A proline in a surface loop, flanked by an isoleucine and a cysteine, marks the site that an antibody Fv meets on this target, a HIT family hydrolase from Bacteria candidate phyla. All structures and binding effects here are inferred by computation, not observed.

Target sequence: MPSIFTRIINGEIPCHKVWEDDRFFAFLDIHPIQPGMTIVVPKKEVEHPFDMADDEYCDLMRAAKRLVPAIQKAAGSLRVGLVIEGLEVPHAHVKLIPISKPADLAQTNARDASPDELAAMAEKIRRNL

Starting antibody: VH: QVQLVQSGAEVKKPGASVKVSCKASGYTFTDDIIHWVRQAPGQGLEWMGRIGRVEGDNKYAPRLQDRVTMTRDTSTSTVYMELSSLRSEDTAVYYCARLDPWYETGMAYWGQGTTVTVSS VL: DVVMTQSPLSLPVTLGQPASISCKSSQSLVDEYGYRLFNWFQQRPGQSPRRLIYETSNRDSGVPDRFSGSGSGTDFTLKISRVEAEDVGVYYCMQQLQFPYTFGQGTRLEIK

The predicted pose of the binder on its target:
């Protein structure tokens, strides 16, 4: 059974897309820890980033790094945190979280974002790419 | 604004094949997901399949899977649907449809349709 | 395959009056993650289909607010609060829970 992220990549499940290329896909988390939280995934389904071949893992990190300036500018944060934990979805992904203080990474900050908020944030990020 | 422009009407004999094109204009993309839906005269809509982001990831309706092939030419932003071994019941208007590029789900934008007539 | 059943199949309506179209699915269209995988389409005479509603109740851009969608896992309703002449056409529901995607039979809305 394909993962939820594979179904999102294939347009079966809705998402607010930020960026993609032939191997990677990036979209907004609908329960962001901070506004602008972005999920970056390989289109090839692999369970965890640390199980990827080194070249593919480095390419995933490079894709994530490419998005950071646009996310930082769109969200107005001092930094963008990068998190790999992978406990909820068995599909390799990197979380890019706008942060200005350490507590901004707390999972307890997560909240539902409205469709209008997500659409506006996705457009801001895309505009700065 | 993205528009989907389809090739012109076709008249075919039973047993032949037809290849309908669907071209994006006003925007260039290389791996968009395109659905194909057909509508026989006076009838409802039937989903035929969709081309995936890579060639091996296509999905076809089981009723048609042995006769339908979908391909992509990324250099021209064009998708093709080929239906072989045509029968009279394949007479229909054939539509391509794509996802909304910002909120990616379903069949947000549709081509103008291509009439295919299969008659002896 | 998921069977989609629309009623009524023919809907004559007086201009300015409300209209309601029902669609039932043979199984729940809410997936294991809570996504609602149901859509409404409009096809005006001689035109391509146009999506009106996605995820059960969300209007597409440019769709008038007189159109509203609602529903549960298997029972869905499209309402038009005040029918206008431009609303004439055939309305289709569609499930996108699983392949093959399937449509209802269509409801033909006409002005009487």
């Amino acid at each position: 059974m394909p993962s939820i992220f594979t179904r999102i990549i294939n347009g079966e499940i809705p998402c607010h897309k930020v960026w993609e290329d032939d191997r990677f896909f990036a979209f907004l988390d609908i329960h962001p820890i901070q506004p602008g939280m972005t999920i970056v995934v390989p289109k090839k389904e692999v369970e965890h980033p640390f199980d990827m071949a080194d070249d593919e893992y480095c390419d995933l990190m490079r894709a994530a790094k490419r998005l950071v300036p646009a996310i930082q500018k769109a969200a107005g944060s001092l930094r963008v945190g990068l998190v790999i934990e992978g406990l909820e979805v068995p599909h390799a992904h990197v979380k890019l979280i706008p942060i200005s203080k350490p507590a901004d990474l707390a999972q307890t900050n997560a909240r539902d974002a409205s469709p209008d908020e997500l659409a506006a944030m996705a457009e801001k990020i895309r505009r700065n790419l | 604004q993205v528009q989907l422009v389809q090739s012109g009407a076709e008249v075919k004999k039973p047993g032949a094949s037809v290849k309908v094109s669907c071209k994006a204009s006003g925007y260039t993309f290389t791996d968009d997901i395109i659905h194909w839906v057909r509508q026989a005269p006076g009838q409802g809509l039937e989903w035929m399949g969709r081309i995936g982001r890579v060639e091996g990831d296509n999905k076809y309706a089981p009723r048609l899977q042995d006769r339908v092939t979908m391909t992509r030419d990324t250099s021209t932003s064009t998708v093709y649907m080929e239906l072989s071994s045509l029968r009279s019941e394949d007479t229909a208007v054939y539509y391509c449809a794509r996802l909304d590029p910002w909120y990616e789900t379903g069949m947000a934008y549709w081509g103008q349709g291509t009439t295919v007539t299969v008659s002896s | 395959d998921v069977v989609m059943t629309q009623s009524p199949l023919s809907l004559p309506v007086t201009l300015g009056q409300p209209a309601s179209i029902s669609c039932k699915s043979s199984q729940s269209l809410v997936d294991e993650y809570g996504y609602r995988l149901f859509n409404w389409f409009q096809q005006r005479p001689g035109q391509s289909p146009r999506r009106l509603i996605y995820e059960t109740s969300n209007r597409d851009s440019g769709v008038p607010d007189r159109f509203s969608g609602s529903g549960s896992g298997t029972d869905f309703t499209l309402k038009i609060s005040r029918v206008e002449a431009e609303d004439v056409g055939v309305y289709y529901c569609m499930q996108q829970l699983q392949f093959p995607y399937t449509f209802g039979q269509g409801t033909r809305l006409e002005i009487k």

HC and LC mark the antibody's heavy and light chains, each numbered sequentially. Every round is compared with the working design, the best so far.

Round 1. HC Arg53, in CDR-H2, forms a salt bridge with target Glu20 and both touches and hydrogen-bonds to target Ile9, though it lies near the positive Lys17 and Lys43. Could you say whether HC R53I is likely to hurt the interaction?

Prediction: Yes, it likely hurts. The variant cannot be placed reliably, so its contacts are unknown. Isoleucine's side chain offers neither charge nor hydrogen bonds, which may explain the loss.

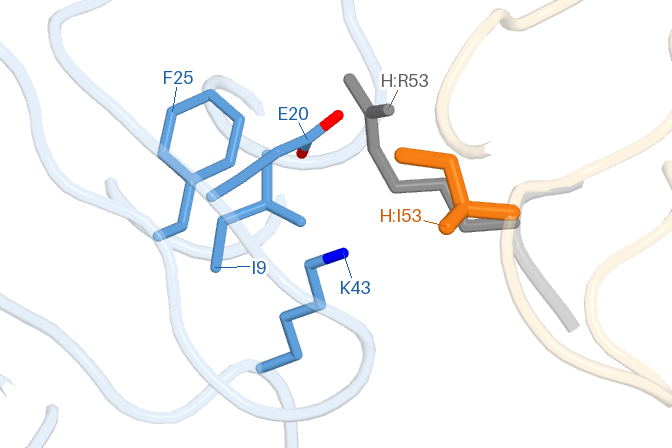
HC R53I laid onto the earlier pose, with the old side chain gray, the new one orange, and target Ile9, Glu20, Phe25 and Lys43 blue. These views use one predicted model apiece and draw its polar contacts as dashes; some don't hold up in repeat predictions, and the text doesn't count them.

Round 2. HC Ile33, in CDR-H1, rests against target Asn10. Put plainly, does HC I33V help or harm binding?

Prediction: It helps greatly, and joins the working design. Valine still touches Asn10, which now also meets HC Arg50 and the backbone of HC Arg53, although contacts with target Gly11 and Glu12 fade. The shorter side chain probably lets its neighbours settle closer around the asparagine.

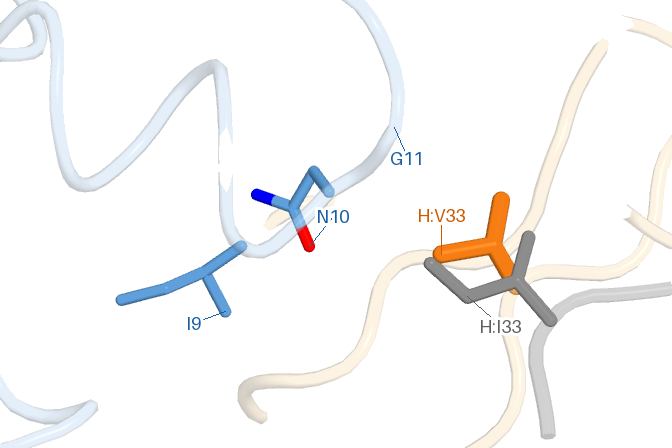
HC I33V with target Ile9, Asn10 and Gly11.

Round 3. LC Tyr35, in CDR-L1, lies against target Ile13 and Pro14. What verdict describes the binding consequence of LC Y35N?

Prediction: None. The working design stands. Asparagine keeps the Pro14 contact but gives up Ile13, and HC Asp31 loses its salt bridge to target Lys43. The aromatic ring seems dispensable here.

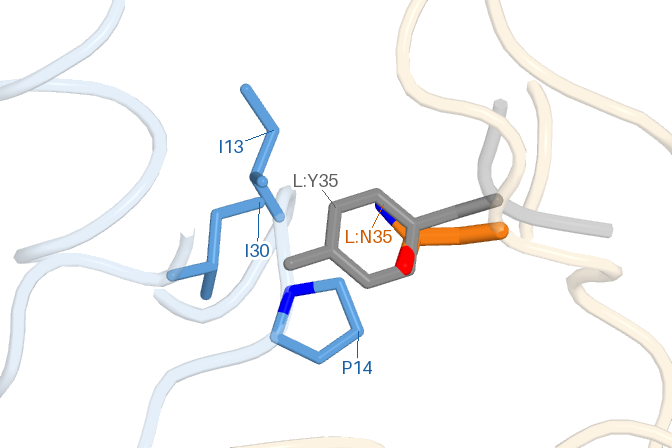
LC Y35N with target Ile13, Pro14 and Ile30.

Round 4. HC Leu99, in CDR-H3, only grazes target Gly11. Could HC L99W give a tighter hold?

Prediction: No, a much looser one. Tryptophan finds no lasting contact and the antibody shifts, gaining contacts through CDR-L1 but losing those that HC Arg50 and the HC Arg53 backbone make with target Asn10. The bulky ring probably does not fit the original arrangement.

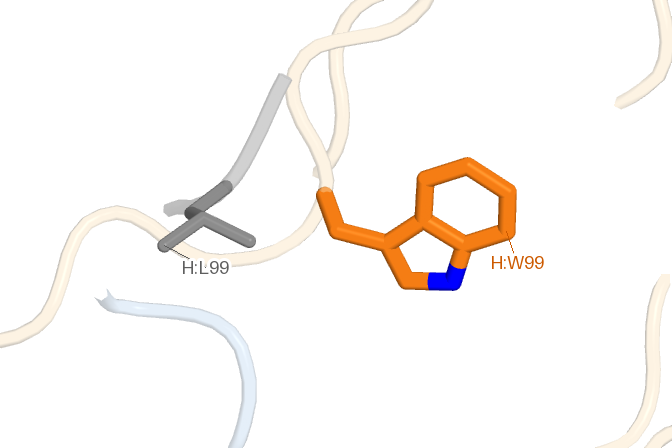
HC L99W, with the old binder laid onto the new pose and no target residue close enough to draw.

Round 5. LC Tyr101, in CDR-L3, lightly brushes target Glu12. Would you expect LC Y101W to hurt the interaction?

Prediction: Yes, it likely does. Tryptophan just reaches target Gly11 instead. LC Tyr35 gains target Ile30, while HC Arg53 leaves target Phe25. The larger ring may nudge the interface while adding little itself.

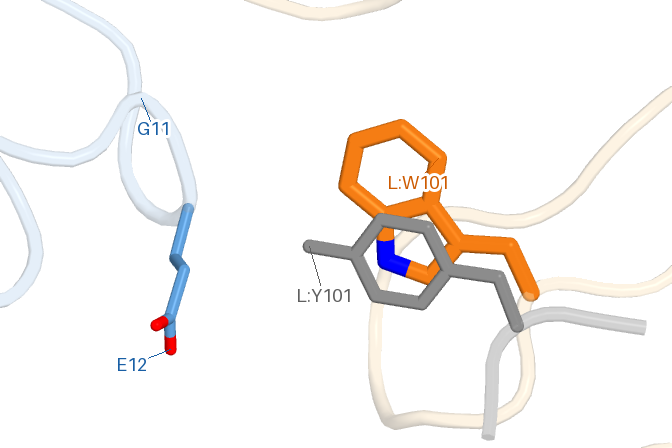
LC Y101W with target Gly11 and Glu12.

Round 6. HC Asp31, in CDR-H1, forms a salt bridge with target Lys43. Does HC D31T help binding or harm it?

Prediction: It helps, and is carried forward. Threonine hydrogen-bonds to Lys43, which HC Arg53 now touches too. Target Glu20, Asp21 and Asp22 lie nearby, so a neutral hydroxyl may hold the lysine while avoiding repulsion from that acidic stretch.

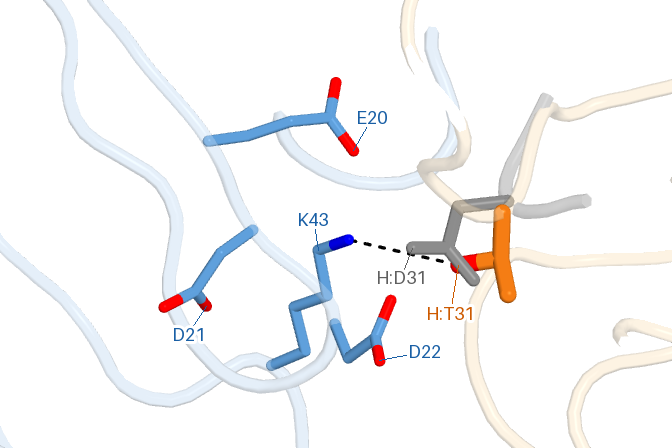
HC D31T with target Glu20, Asp21, Asp22 and Lys43.

Round 7. LC Asp31, in CDR-L1, has no consistent target contact, and LC Leu97, in CDR-L3, skims target Arg7. What does LC D31H + L97Y mean for binding?

Prediction: Improvement. Both changes enter the working design. Histidine grazes target Arg7 and Ile13, while tyrosine has no lasting partner. HC Arg50 gains a hydrogen bond to the backbone of target Asn10, but some packing elsewhere is lost. These contacts do not clearly explain the gain, and neither change can be credited alone.

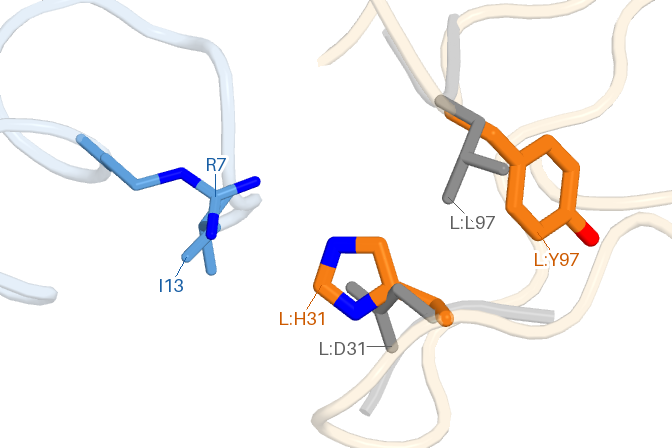
LC D31H + L97Y with target Arg7 and Ile13.

Round 8. HC Asp57, in CDR-H2, hydrogen-bonds to target Asn10. Might HC D57N tighten the hold?

Prediction: No, the hold stays similar, and aspartate remains. The new asparagine leans on Asn10 without that hydrogen bond, suggesting that neither the bond nor the charge is decisive.

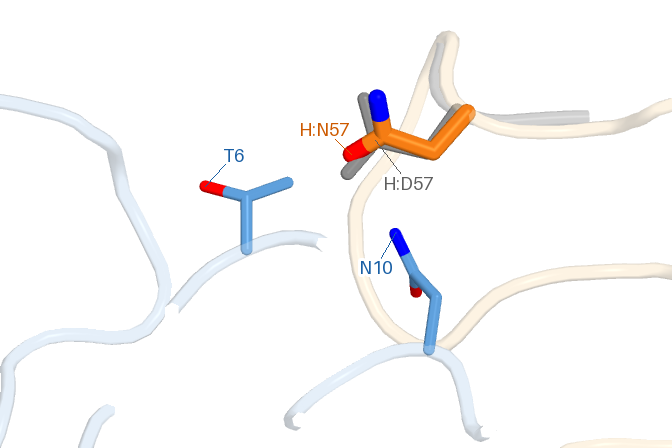
HC D57N with target Thr6 and Asn10.

Round 9. In CDR-H2, HC Arg50 engages target Asn10 and forms a salt bridge with Glu12, while HC Arg53 meets target Ile9, Asn10, Glu20 and Phe25. Could you tell whether HC R50T + R53Y is likely to hurt the interaction?

Prediction: Yes, it likely hurts badly. No dependable pose emerges from which to read contacts. Removing the positive partners of both target glutamates is a plausible cause, consistent with round 1, though each change's share is unknown.

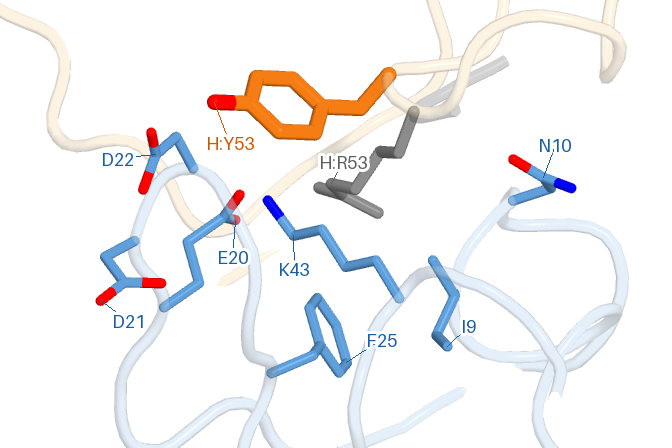
HC R53Y laid onto the earlier pose, with target Ile9, Asn10, Glu20, Asp21, Asp22, Phe25 and Lys43.

Round 10. HC Val33 touches target Asn10. HC Glu104, in CDR-H3, pairs backbone to backbone with target Cys15 and forms a salt bridge with Lys17, close to the like-charged Glu20. Simply put, does HC V33P + E104Q help or harm?

Prediction: Neither, really, so the pair is not kept. Proline still meets Asn10. Glutamine retains the backbone bond and touches target Cys15, Lys17 and Phe25. Losing the salt bridge may be offset by added packing and less repulsion from Glu20.

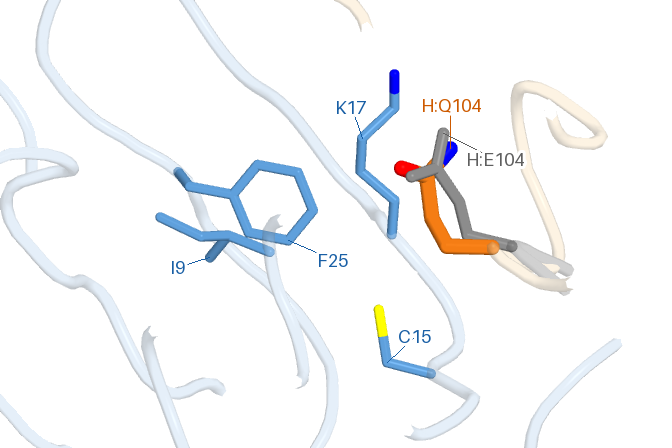
HC E104Q with target Ile9, Cys15, Lys17 and Phe25.

Round 11. LC Tyr33, in CDR-L1, sits against target Ile4 and Ile13. Which verdict sums up the effect of LC Y33S on binding?

Prediction: None. Tyrosine stays. Serine keeps only the Ile13 contact, while LC His31 gains a hydrogen bond to target Arg7, perhaps compensating for the missing ring.

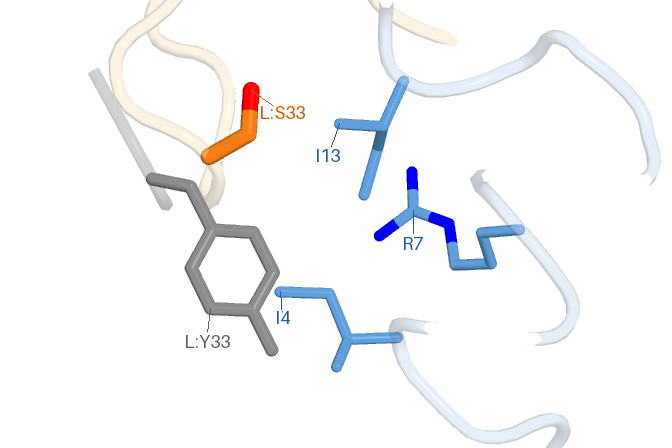
LC Y33S with target Ile4, Arg7 and Ile13.

Round 12. HC Leu99 brushes target Gly11, and LC Leu37, in CDR-L1, rests on target Pro14. Could HC L99I + LC L37I strengthen the hold?

Prediction: No, it loosens. Both isoleucines keep those contacts, while HC Val54 trades target Lys43 for a backbone hydrogen bond to target Asn10. The contacts leave the decline unexplained, though isoleucine's branching next to the backbone may fit poorly at either position.

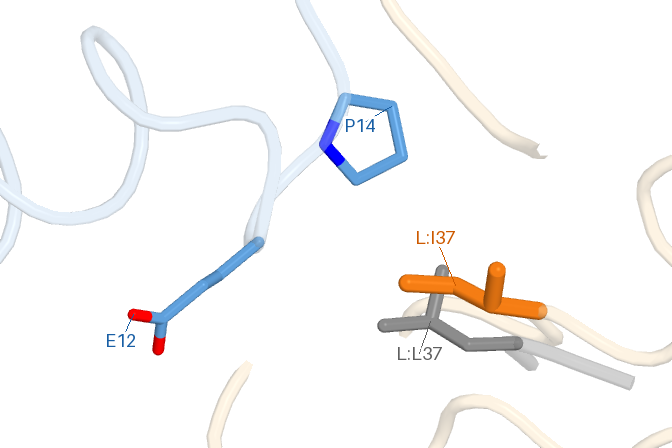
LC L37I with target Glu12 and Pro14.

Round 13. LC Tyr35 and LC Leu37 both cover target Pro14, and the tyrosine also meets Ile13. Would you say LC Y35R + L37F is likely to hurt the interaction?

Prediction: Yes, and severely. Arginine finds no stable partner, and phenylalanine only skims target Glu12. LC Arg36 takes over at Pro14, but LC Glu32 loses its salt bridge to target Arg7. Since asparagine is tolerated at LC position 35, added charge or bulk disturbing the loop seems likelier than the loss of tyrosine alone.

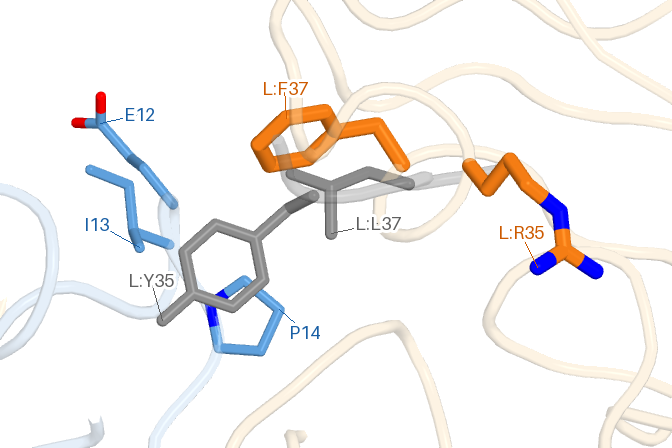
LC Y35R + L37F, with the old binder laid onto the new pose, beside target Glu12, Ile13 and Pro14.

Round 14. HC Asp32, in CDR-H1, makes no lasting target contact, while HC Trp102, in CDR-H3, lies against target Arg126. In plain terms, does HC D32K + W102V help or harm binding?

Prediction: It harms binding greatly. Lysine has no steady partner either, and valine merely grazes target Cys15. The antibody shifts, and HC Tyr103 leaves target Pro14. Losing the broad ring against Arg126 may be responsible, but so may the charge reversal.

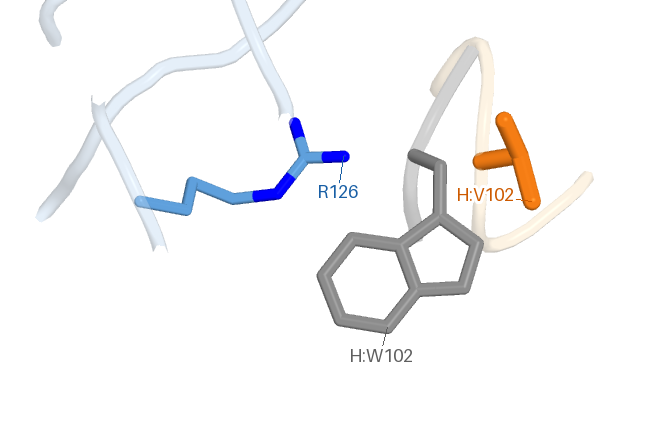
HC W102V with target Arg126.

The best design overall is the one from round 7, carrying HC D31T + I33V and LC D31H + L97Y. It is predicted to bind far better than the start, with a confidently modelled interface.

Final antibody: VH: QVQLVQSGAEVKKPGASVKVSCKASGYTFTTDVIHWVRQAPGQGLEWMGRIGRVEGDNKYAPRLQDRVTMTRDTSTSTVYMELSSLRSEDTAVYYCARLDPWYETGMAYWGQGTTVTVSS VL: DVVMTQSPLSLPVTLGQPASISCKSSQSLVHEYGYRLFNWFQQRPGQSPRRLIYETSNRDSGVPDRFSGSGSGTDFTLKISRVEAEDVGVYYCMQQYQFPYTFGQGTRLEIK

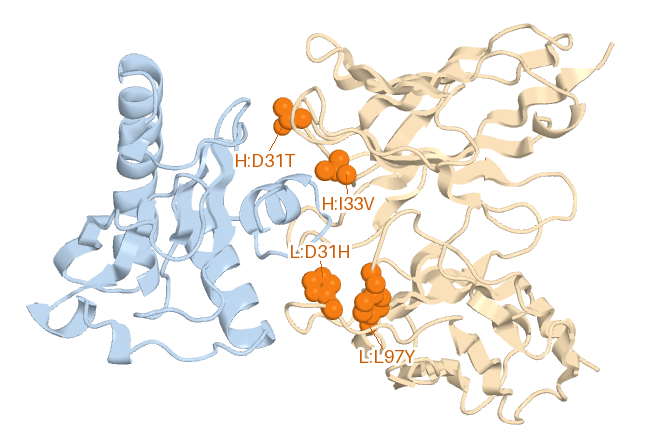
The whole final complex, with the target pale blue, the binder pale orange and side chains that differ from the start as orange spheres.

For this target, the predictions favor a compact side chain such as valine at HC position 33 beside target Asn10, and a neutral hydrogen-bonding threonine at HC position 31 facing target Lys43. They favor keeping HC Arg50 and Arg53 opposite target Glu12 and Glu20. In the model, CDR-H3 runs along target Pro14 to Lys17, with the aromatic HC Trp102 against target Arg126, while LC Leu37 helps cover Pro14. LC His31 and Tyr97 are favored as a pair.

Some polar replacements appear tolerated at LC positions 33 and 35 and HC positions 57 and 104. The predictions argue against tryptophan at HC position 99 or LC position 101, against removing the CDR-H2 arginines, and against the paired changes that replace LC Leu37 or HC Trp102.